# Side-chain changes in a minibinder against a methylated-DNA methyltransferase

The target was methylated-DNA--protein-cysteine methyltransferase from Gammaproteobacteria, possibly one domain of the full protein.

Target sequence: MYTDYIESPLGLVEFKASDKGITQLIFCGTQSIKTANNPITDLCKQQLIEYFSGKRKQFDVPLDPKGTDFQKLVWKHLSHIPFGKTLSYLDIAKLVNRPKGSQAVGGANGRNPISIIVPCHRVVGSNGALTGYAGGIERKLWLLAHEGIAIKHSKEVDALDLNNVINTRQAKTQFLK

Starting binder, 64 residues: MSEESRKRSEELIKAKEEMIEKKAKEDPEITKLFRGYLRFVKKHGVPYDEDLERRLINELIVLS

In silico complex, binder last:
């Protein structure tokens, strides 16, 4: 088992690999495991830097996620959602031939072991809700904004403080000149 | 990158750092994300993406 880290815009990221591929990618607070890199973790780190730099829209690092057959089927379909696009939980349920299984898809989506690369952040509610992200709603918003996605229907964003919106708008005007 | 573009990028990053430090106590979660992004941009020599900032700010304004 190999482990490495990268400082990202979203904080410290820990990723792990078997000899076959990346098995885990999570947001963490601190490094808790001594690094032991290999060619797969080196490639993952390079592709993450390119992604956050705006120079990569697709990952081709090998993946080896552990899970049930149903979970792996859901994650495979997540991996086909293109950069800058979203699907609903119902859309994924139809793709895995369980059209009444949106709740089960939501569970599998939330148990995604490989954040960012398996793009569970690209799955949203049909009304735009951004519920259920392991890295927190702020990180999901950042990733969607990074990918050029307009998020006009999320209830979690609707709860933002009006003063912060006004201050952000004033700062936006000052910075964008 | 030309010297003029590099200088403009450096001035922009410095201005963003100053604004972020003023805002740190007012909105710690959003400040954390922008601070993390600024650190990433500086560490890797990547130009600051003003379109990303614009999209994130616009989504926050529209949804409030």
């Amino acid at each position: 088992m190999y482990t490495d880290y990268i400082e990202s815009p979203l904080g410290l990221v820990e990723f792990k690999a078997s000899d076959k591929g990346i098995t885990q990618l999570i947001f963490c607070g601190t490094q808790s495991i001594k690094t032991a890199n290999n060619p797969i973790t080196d490639l993952c780190k390079q592709q993450l830097i390119e992604y956050f730099s705006g120079k990569r829209k697709q990952f081709d690092v090998p993946l080896d996620p552990k899970g049930t057959d149903f979970q792996k089927l859901v994650w495979k379909h997540l991996s086909h959602i293109p950069f800058g696009k979203t699907l609903s939980y119902l859309d994924i349920a139809k793709l895995v031939n369980r059209p009444k299984g949106s709740q089960a898809v939501g569970g599998a989506n939330g148990r995604n072991p490989i954040s960012i690369i398996v793009p569970c952040h690209r799955v949203v509610g049909s009304n735009g809700a951004l519920t259920g992200y392991a890295g927190g709603i702020e990180r999901k918003l950042w990733l969607l904004a990074h990918e050029g996605i307009a998020i006009k229907h999320s209830k979690e964003v609707d709860a933002l403080d009006l003063n912060n919106v006004i201050n952000t708008r004033q700062a936006k005007t000052q910075f964008l000149k | 990158m030309s010297e003029e573009s590099r200088k403009r990028s450096e001035e922009l990053i410095k201005a963003k750092e100053e604004m972020i430090e003023k805002k740190a106590k007012e909105d710690p979660e959003i400040t954390k994300l922008f601070r993390g992004y600024l650190r990433f941009v500086k560490k890797h020599g990547v130009p600051y993406d003003e379109d990303l900032e614009r999209r994130l700010i616009n989504e926050l304004i529209v949804l409030s």

The binder had three helices. Helix 2 lay against target P9, I49, F52 and W142. Helix 3 ran along target L141 to I151 and reached residues nearer the C-terminus, where helix 1 also made contact.

Nothing was measured in the lab: the structures were predicted, and each effect was judged from the modelled interface. Every design was made from, and compared with, the best one so far, called the reference.

## Contacts along the three helices

The first design made the change I57E in binder helix 3, where the isoleucine rested against target K172. Predicted binding was greatly reduced, and the model could not place the binder reliably. Glutamate might have paired with that lysine, but the loss of a hydrophobic side chain probably mattered more. The starting binder remained the reference.

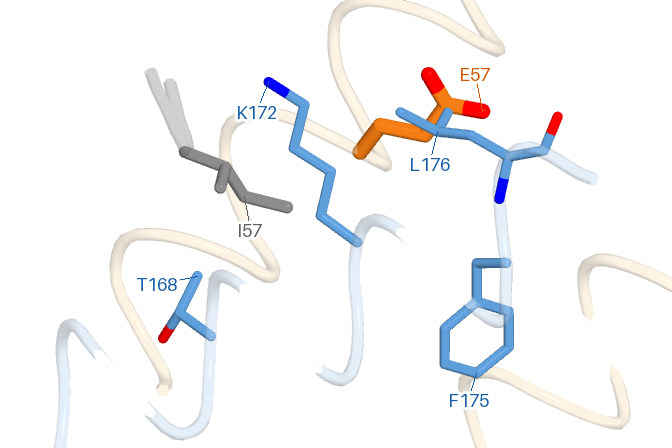
Binder I57E, overlaid on the reference pose near target K172 and F175, with the old side chain gray, the new one orange and target residues blue. The close-ups each come from a single predicted structure, whose polar contacts are dashed; the description keeps to bonds found in a majority of the models.

L12R+R54H changed positions in binder helices 1 and 3, neither in consistent contact with the target. Predicted binding was essentially unchanged. The binder settled somewhat differently, but neither new side chain engaged the target, which may explain the tolerance. The pair was not kept.

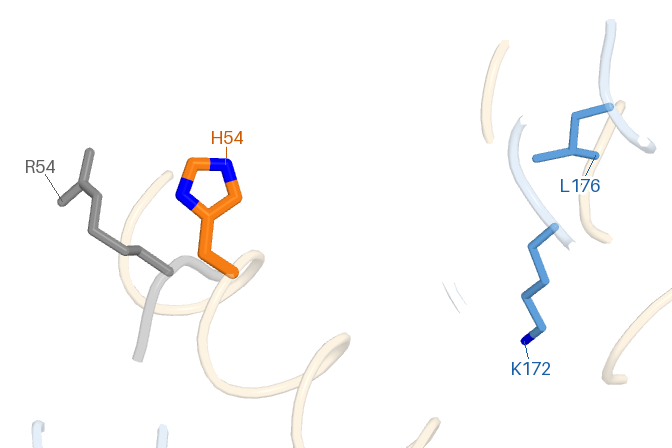
Binder R54H with target K172 and L176.

In M19I+F40G, binder M19 of helix 1 had touched target F175, while F40 of helix 2 had covered target S8, P9, I49 and F52. This design ranked worse and was dropped. Its placement was uncertain. Glycine strips the ring from a largely hydrophobic patch and tends to destabilize helices, making F40G the likelier cause, though neither change was tried alone.

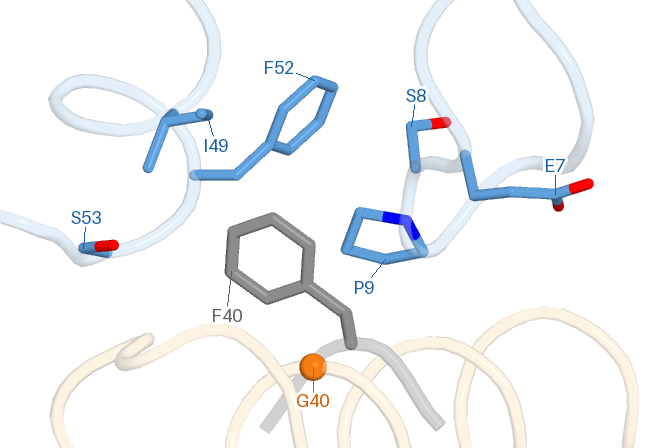
Binder F40G, overlaid on the reference pose near target P9, I49 and F52.

## Around target L141 and W142

E59N replaced a glutamate in binder helix 3 that lay against target A150 and I151 and hydrogen-bonded to the I151 backbone. The result was a large predicted gain, and this design became the reference. N59 touched target L141 and I151 and bonded to the backbone of both I149 and I151. Binder N58 also bonded to the I151 backbone, V62 met I151, and I30 reached target R169, while binder L52 left target A145. A short, neutral amide can both donate and accept hydrogen bonds, so it probably suited this exposed backbone better than a carboxylate did.

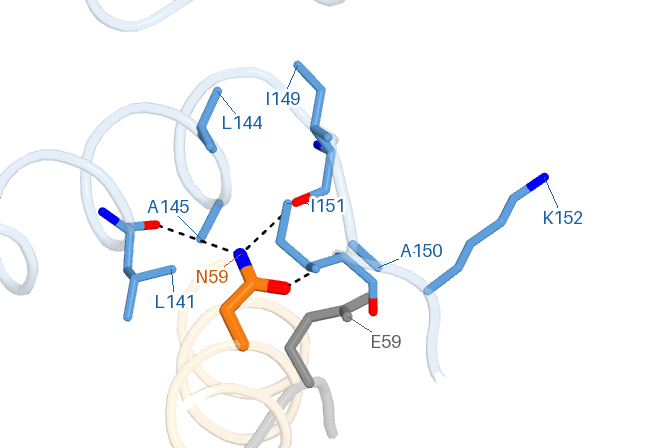
Binder E59N with target L141, I149, A150 and I151.

Next came Y37R in binder helix 2, where the tyrosine leaned on target P9 and W142. The model found this design far less likely to bind and gave it no dependable position. Proline and tryptophan offer good surfaces for an aromatic ring, which a flexible, charged arginine presumably could not replace. Y37 stayed.

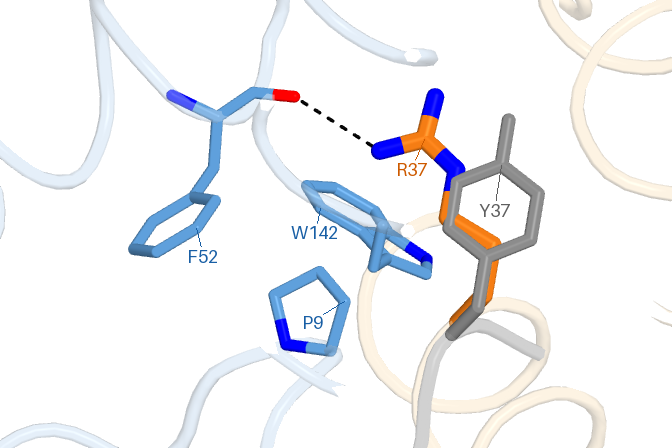
Binder Y37R with target P9, F52 and W142.

N59I exchanged the binder asparagine that bonded to the backbone of target I149 and I151 for isoleucine. The modelled interaction got weaker, so N59 was retained. I59 touched target L141, A145 and I151 but made no hydrogen bonds. Binder N58 lost its bond to I151, and binder K23 its bond to target N163. Nonpolar contact apparently did not make up for the lost polar pairing.

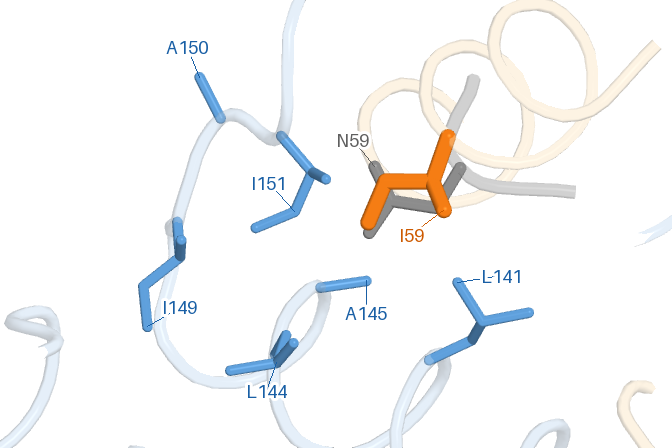
Binder N59I with target L141, A145, I149 and I151.

## Helix 1 and the middle of helix 2

M19E+K22E put two glutamates into binder helix 1. In the reference, M19 sat against target L162, and K22 had no regular partner. Predicted binding was improved, and both changes were carried into a new reference. E19 only grazed L162 and E22 stayed clear of the target. However, binder K23 now lay against L162, L33 met target W142, and R55 met target A150. Binder E29 was no longer close to the like charge of target E138, while binder L56 left target L141 and A145. The benefit seemed indirect and could not be assigned to either glutamate.

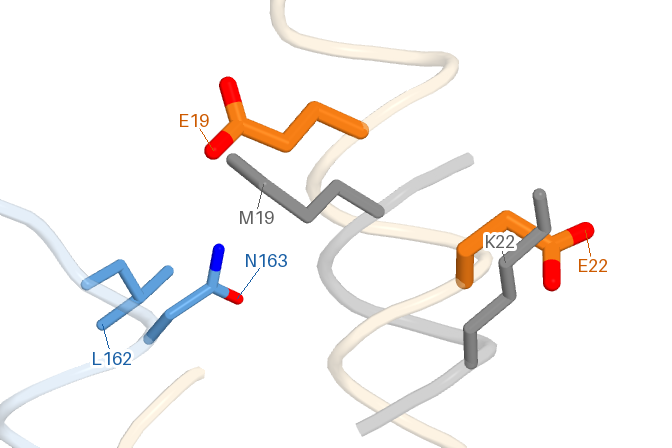
Binder M19E+K22E with target L162 and N163.

K23A+D27Y altered binder helix 1 and the following loop. K23 had touched target L162 and I166 and hydrogen-bonded to N163, while D27 had touched I166 and formed a salt bridge with R169. The design ranked far worse and was set aside. Neither replacement held on to the target, the binder moved, and its E26 and I30 lost contacts too. Alanine lacks lysine's reach and tyrosine lacks aspartate's charge, so either could have loosened this region.

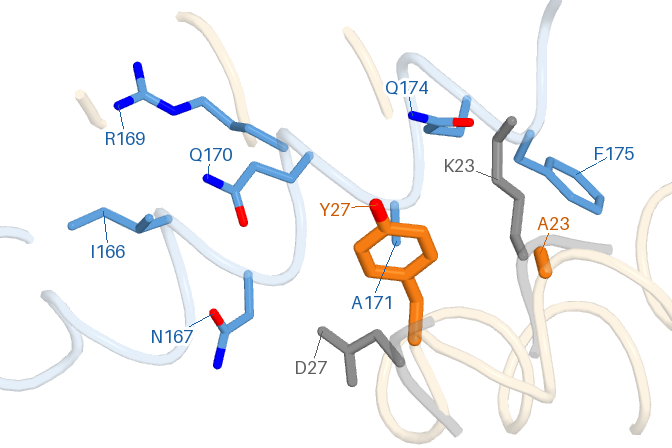
Binder D27Y+K23A with target I166, R169 and Q170.

Y37R was then tried on the updated reference, where binder Y37 still rested on target P9 and W142. It brought a large predicted loss, again without a trustworthy binding arrangement, and was discarded. The preference for the ring seemed to hold with or without the helix 1 glutamates.

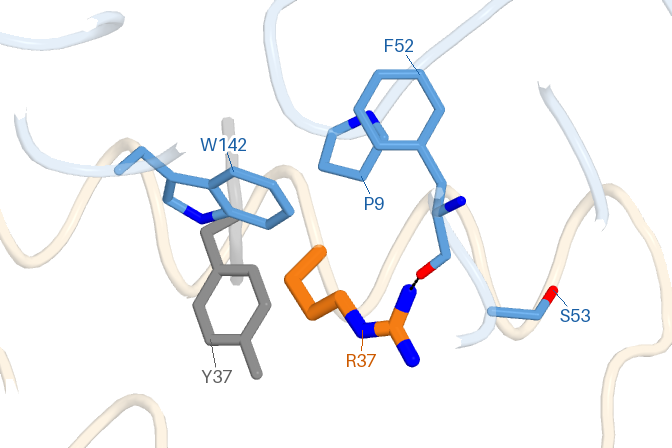
Binder Y37R with target P9, F52, S53 and W142.

## The two ends of helix 2

E29K+H44F changed both ends of binder helix 2, where E29 only brushed target R169 and H44 lay against target I49. Predicted binding fell sharply, and the pair was not adopted. The model settled on no clear complex, and this design alone could not separate the two changes.

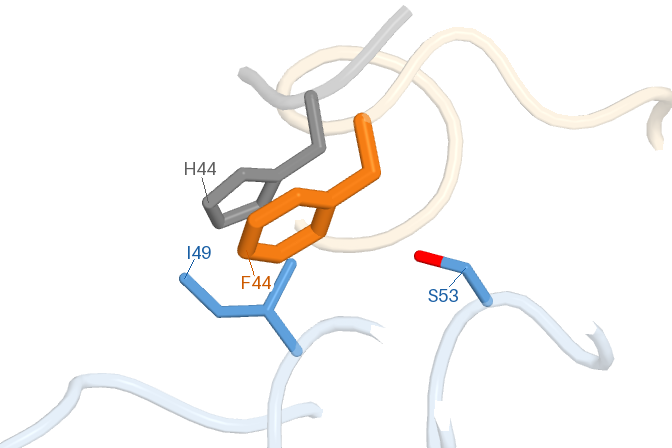
Binder H44F from the double change, overlaid on the reference pose near target I49 and S53.

H44F was then made by itself, altering only the binder's contact with target I49. It too ranked far worse, with no reliable placement, so this change was enough for a large predicted loss. Phenylalanine might seem a natural partner for isoleucine, but this spot may need histidine's smaller size or polarity. The contacts did not settle which, and H44 stayed.

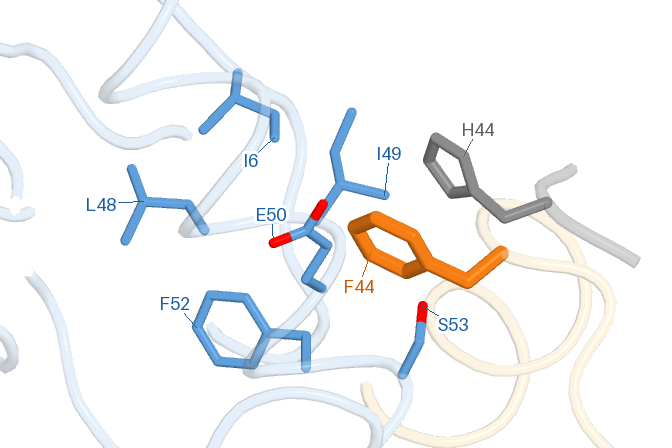
Binder H44F, overlaid on the reference pose near target I6, I49 and F52.

E29K alone reversed the charge of the binder residue that skimmed target R169. By the model, this design was less likely to bind, though the drop was smaller than with H44F. K29 reached target E138, but the binder shifted and its K23 lost target L162, N163 and I166. The new contact, despite its opposite charges, apparently did not repay those losses. E29 was kept.

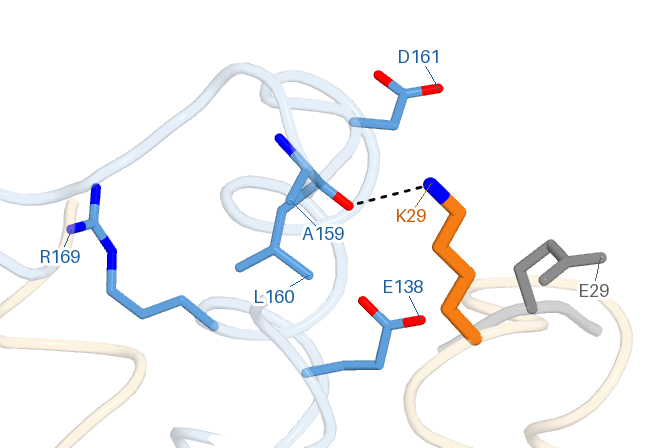
Binder E29K with target E138, D161 and R169.

## Helix 3 and its flanking loops

N59V replaced the binder asparagine, which in this reference bonded to the backbone of target L141, I149 and I151. The modelled interaction became much weaker, and the reference stood. V59 touched only L141, and the binder was displaced, with its E26, I30 and L33 losing contacts. Like isoleucine, valine has no side-chain hydrogen-bonding group, which again pointed to the amide as the useful feature.

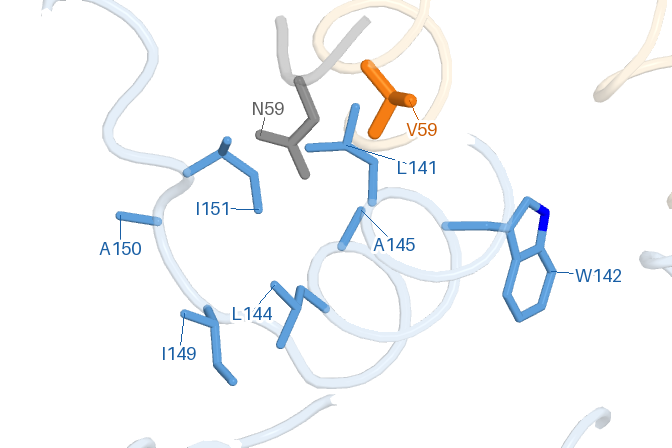
Binder N59V with target L141, I149 and I151.

G45D+L52I combined a loop position that had no lasting target contact with binder L52, which lay on target W142 and H146. A large predicted loss followed, and neither change was kept. I52 held the same partners and D45 found none, but the binder repositioned: its R55 left target G148 and A150, and its N58 lost the bond to target I151. The loop may have needed glycine's flexibility, or isoleucine's branching may have nudged helix 3.

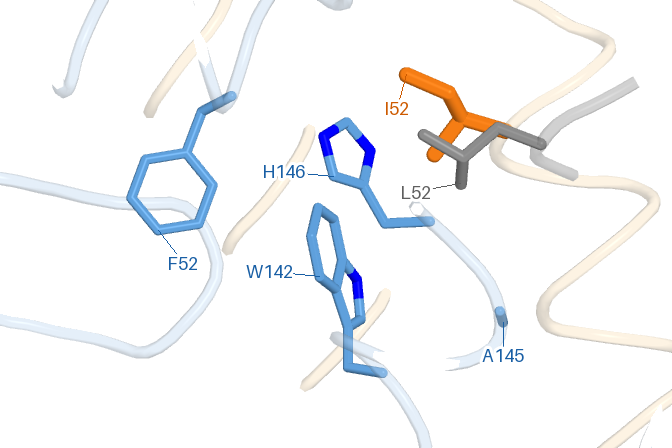
Binder L52I with target F52, W142, A145 and H146.

In R55W+S64F, binder R55 had bonded to the backbone of target A145 and stretched along G148, I149 and A150. The terminal S64 had touched target T168 and bonded through its own backbone to K172. This design was far less likely to bind, by the model, and was dropped. No firm placement emerged. Tryptophan probably could not mimic arginine's reach and bonding, although the bulk of F64 may also have contributed.

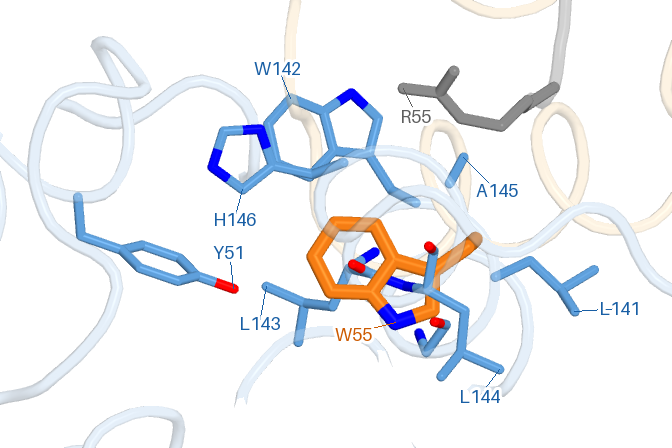
Binder R55W, overlaid on the reference pose near target W142, A145 and H146.

V46T changed the binder loop residue that touched target S53. Predicted binding was greatly reduced, and the binder's position became uncertain, so V46 stayed. Threonine is close to valine in shape, suggesting that a hydroxyl was unwelcome here, though the single contact hardly explained so large an effect.

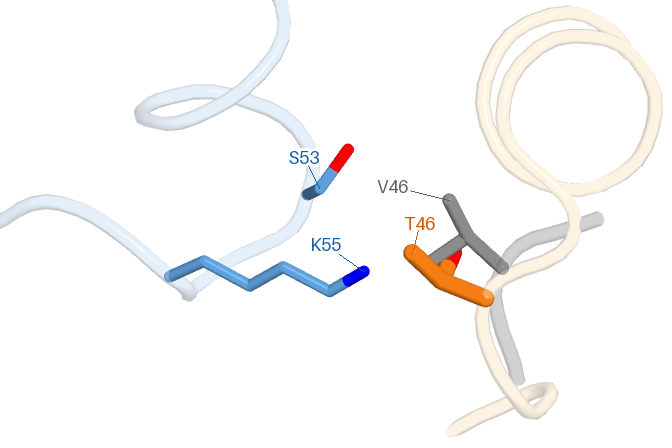
Binder V46T, overlaid on the reference pose near target S53 and K55.

## The interface as a whole

The best design carried M19E+K22E+E59N. It ranked far better than the starting binder, and its interface was predicted with confidence.

Final binder: MSEESRKRSEELIKAKEEEIEEKAKEDPEITKLFRGYLRFVKKHGVPYDEDLERRLINNLIVLS

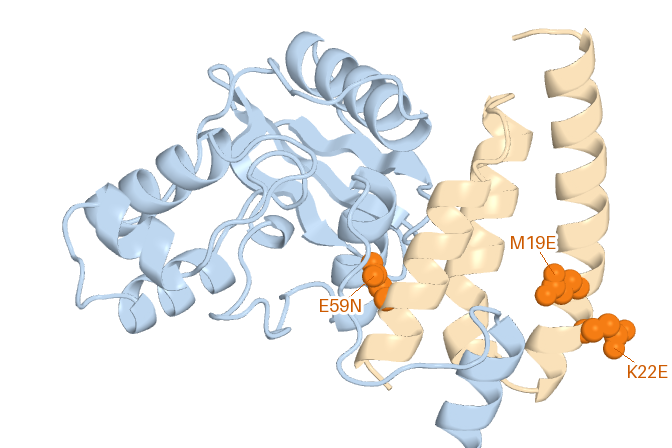
The final complex, with the target pale blue, the binder pale orange and the side chains that differ from the start as orange spheres.

The predictions favored a short, neutral amide at binder position 59, bonding to the backbone of target L141, I149 and I151. Asparagine ranked above glutamate, isoleucine and valine. On the hydrophobic surface formed by target P9, I49, F52 and W142, they favored an aromatic Y37 and, less certainly, F40. At its edge, histidine at binder position 44 and nonpolar valine at 46 were preferred.

Toward the target's C-terminus, the model favored hydrophobic binder I57, which ended up against target L160 and D161. Evidence from paired changes also supported binder K23 at target N163, D27 at target R169, R55 along the target loop after A145, and the two glutamates in helix 1.

The predictions argued against new charges at binder positions 37 and 57, a charge reversal at 29, and nonpolar branched residues at 59. Even the seemingly mild H44F, V46T and G45D+L52I brought large predicted losses, so the model favored leaving the turn between helices 2 and 3, and the residues beside it, as they were.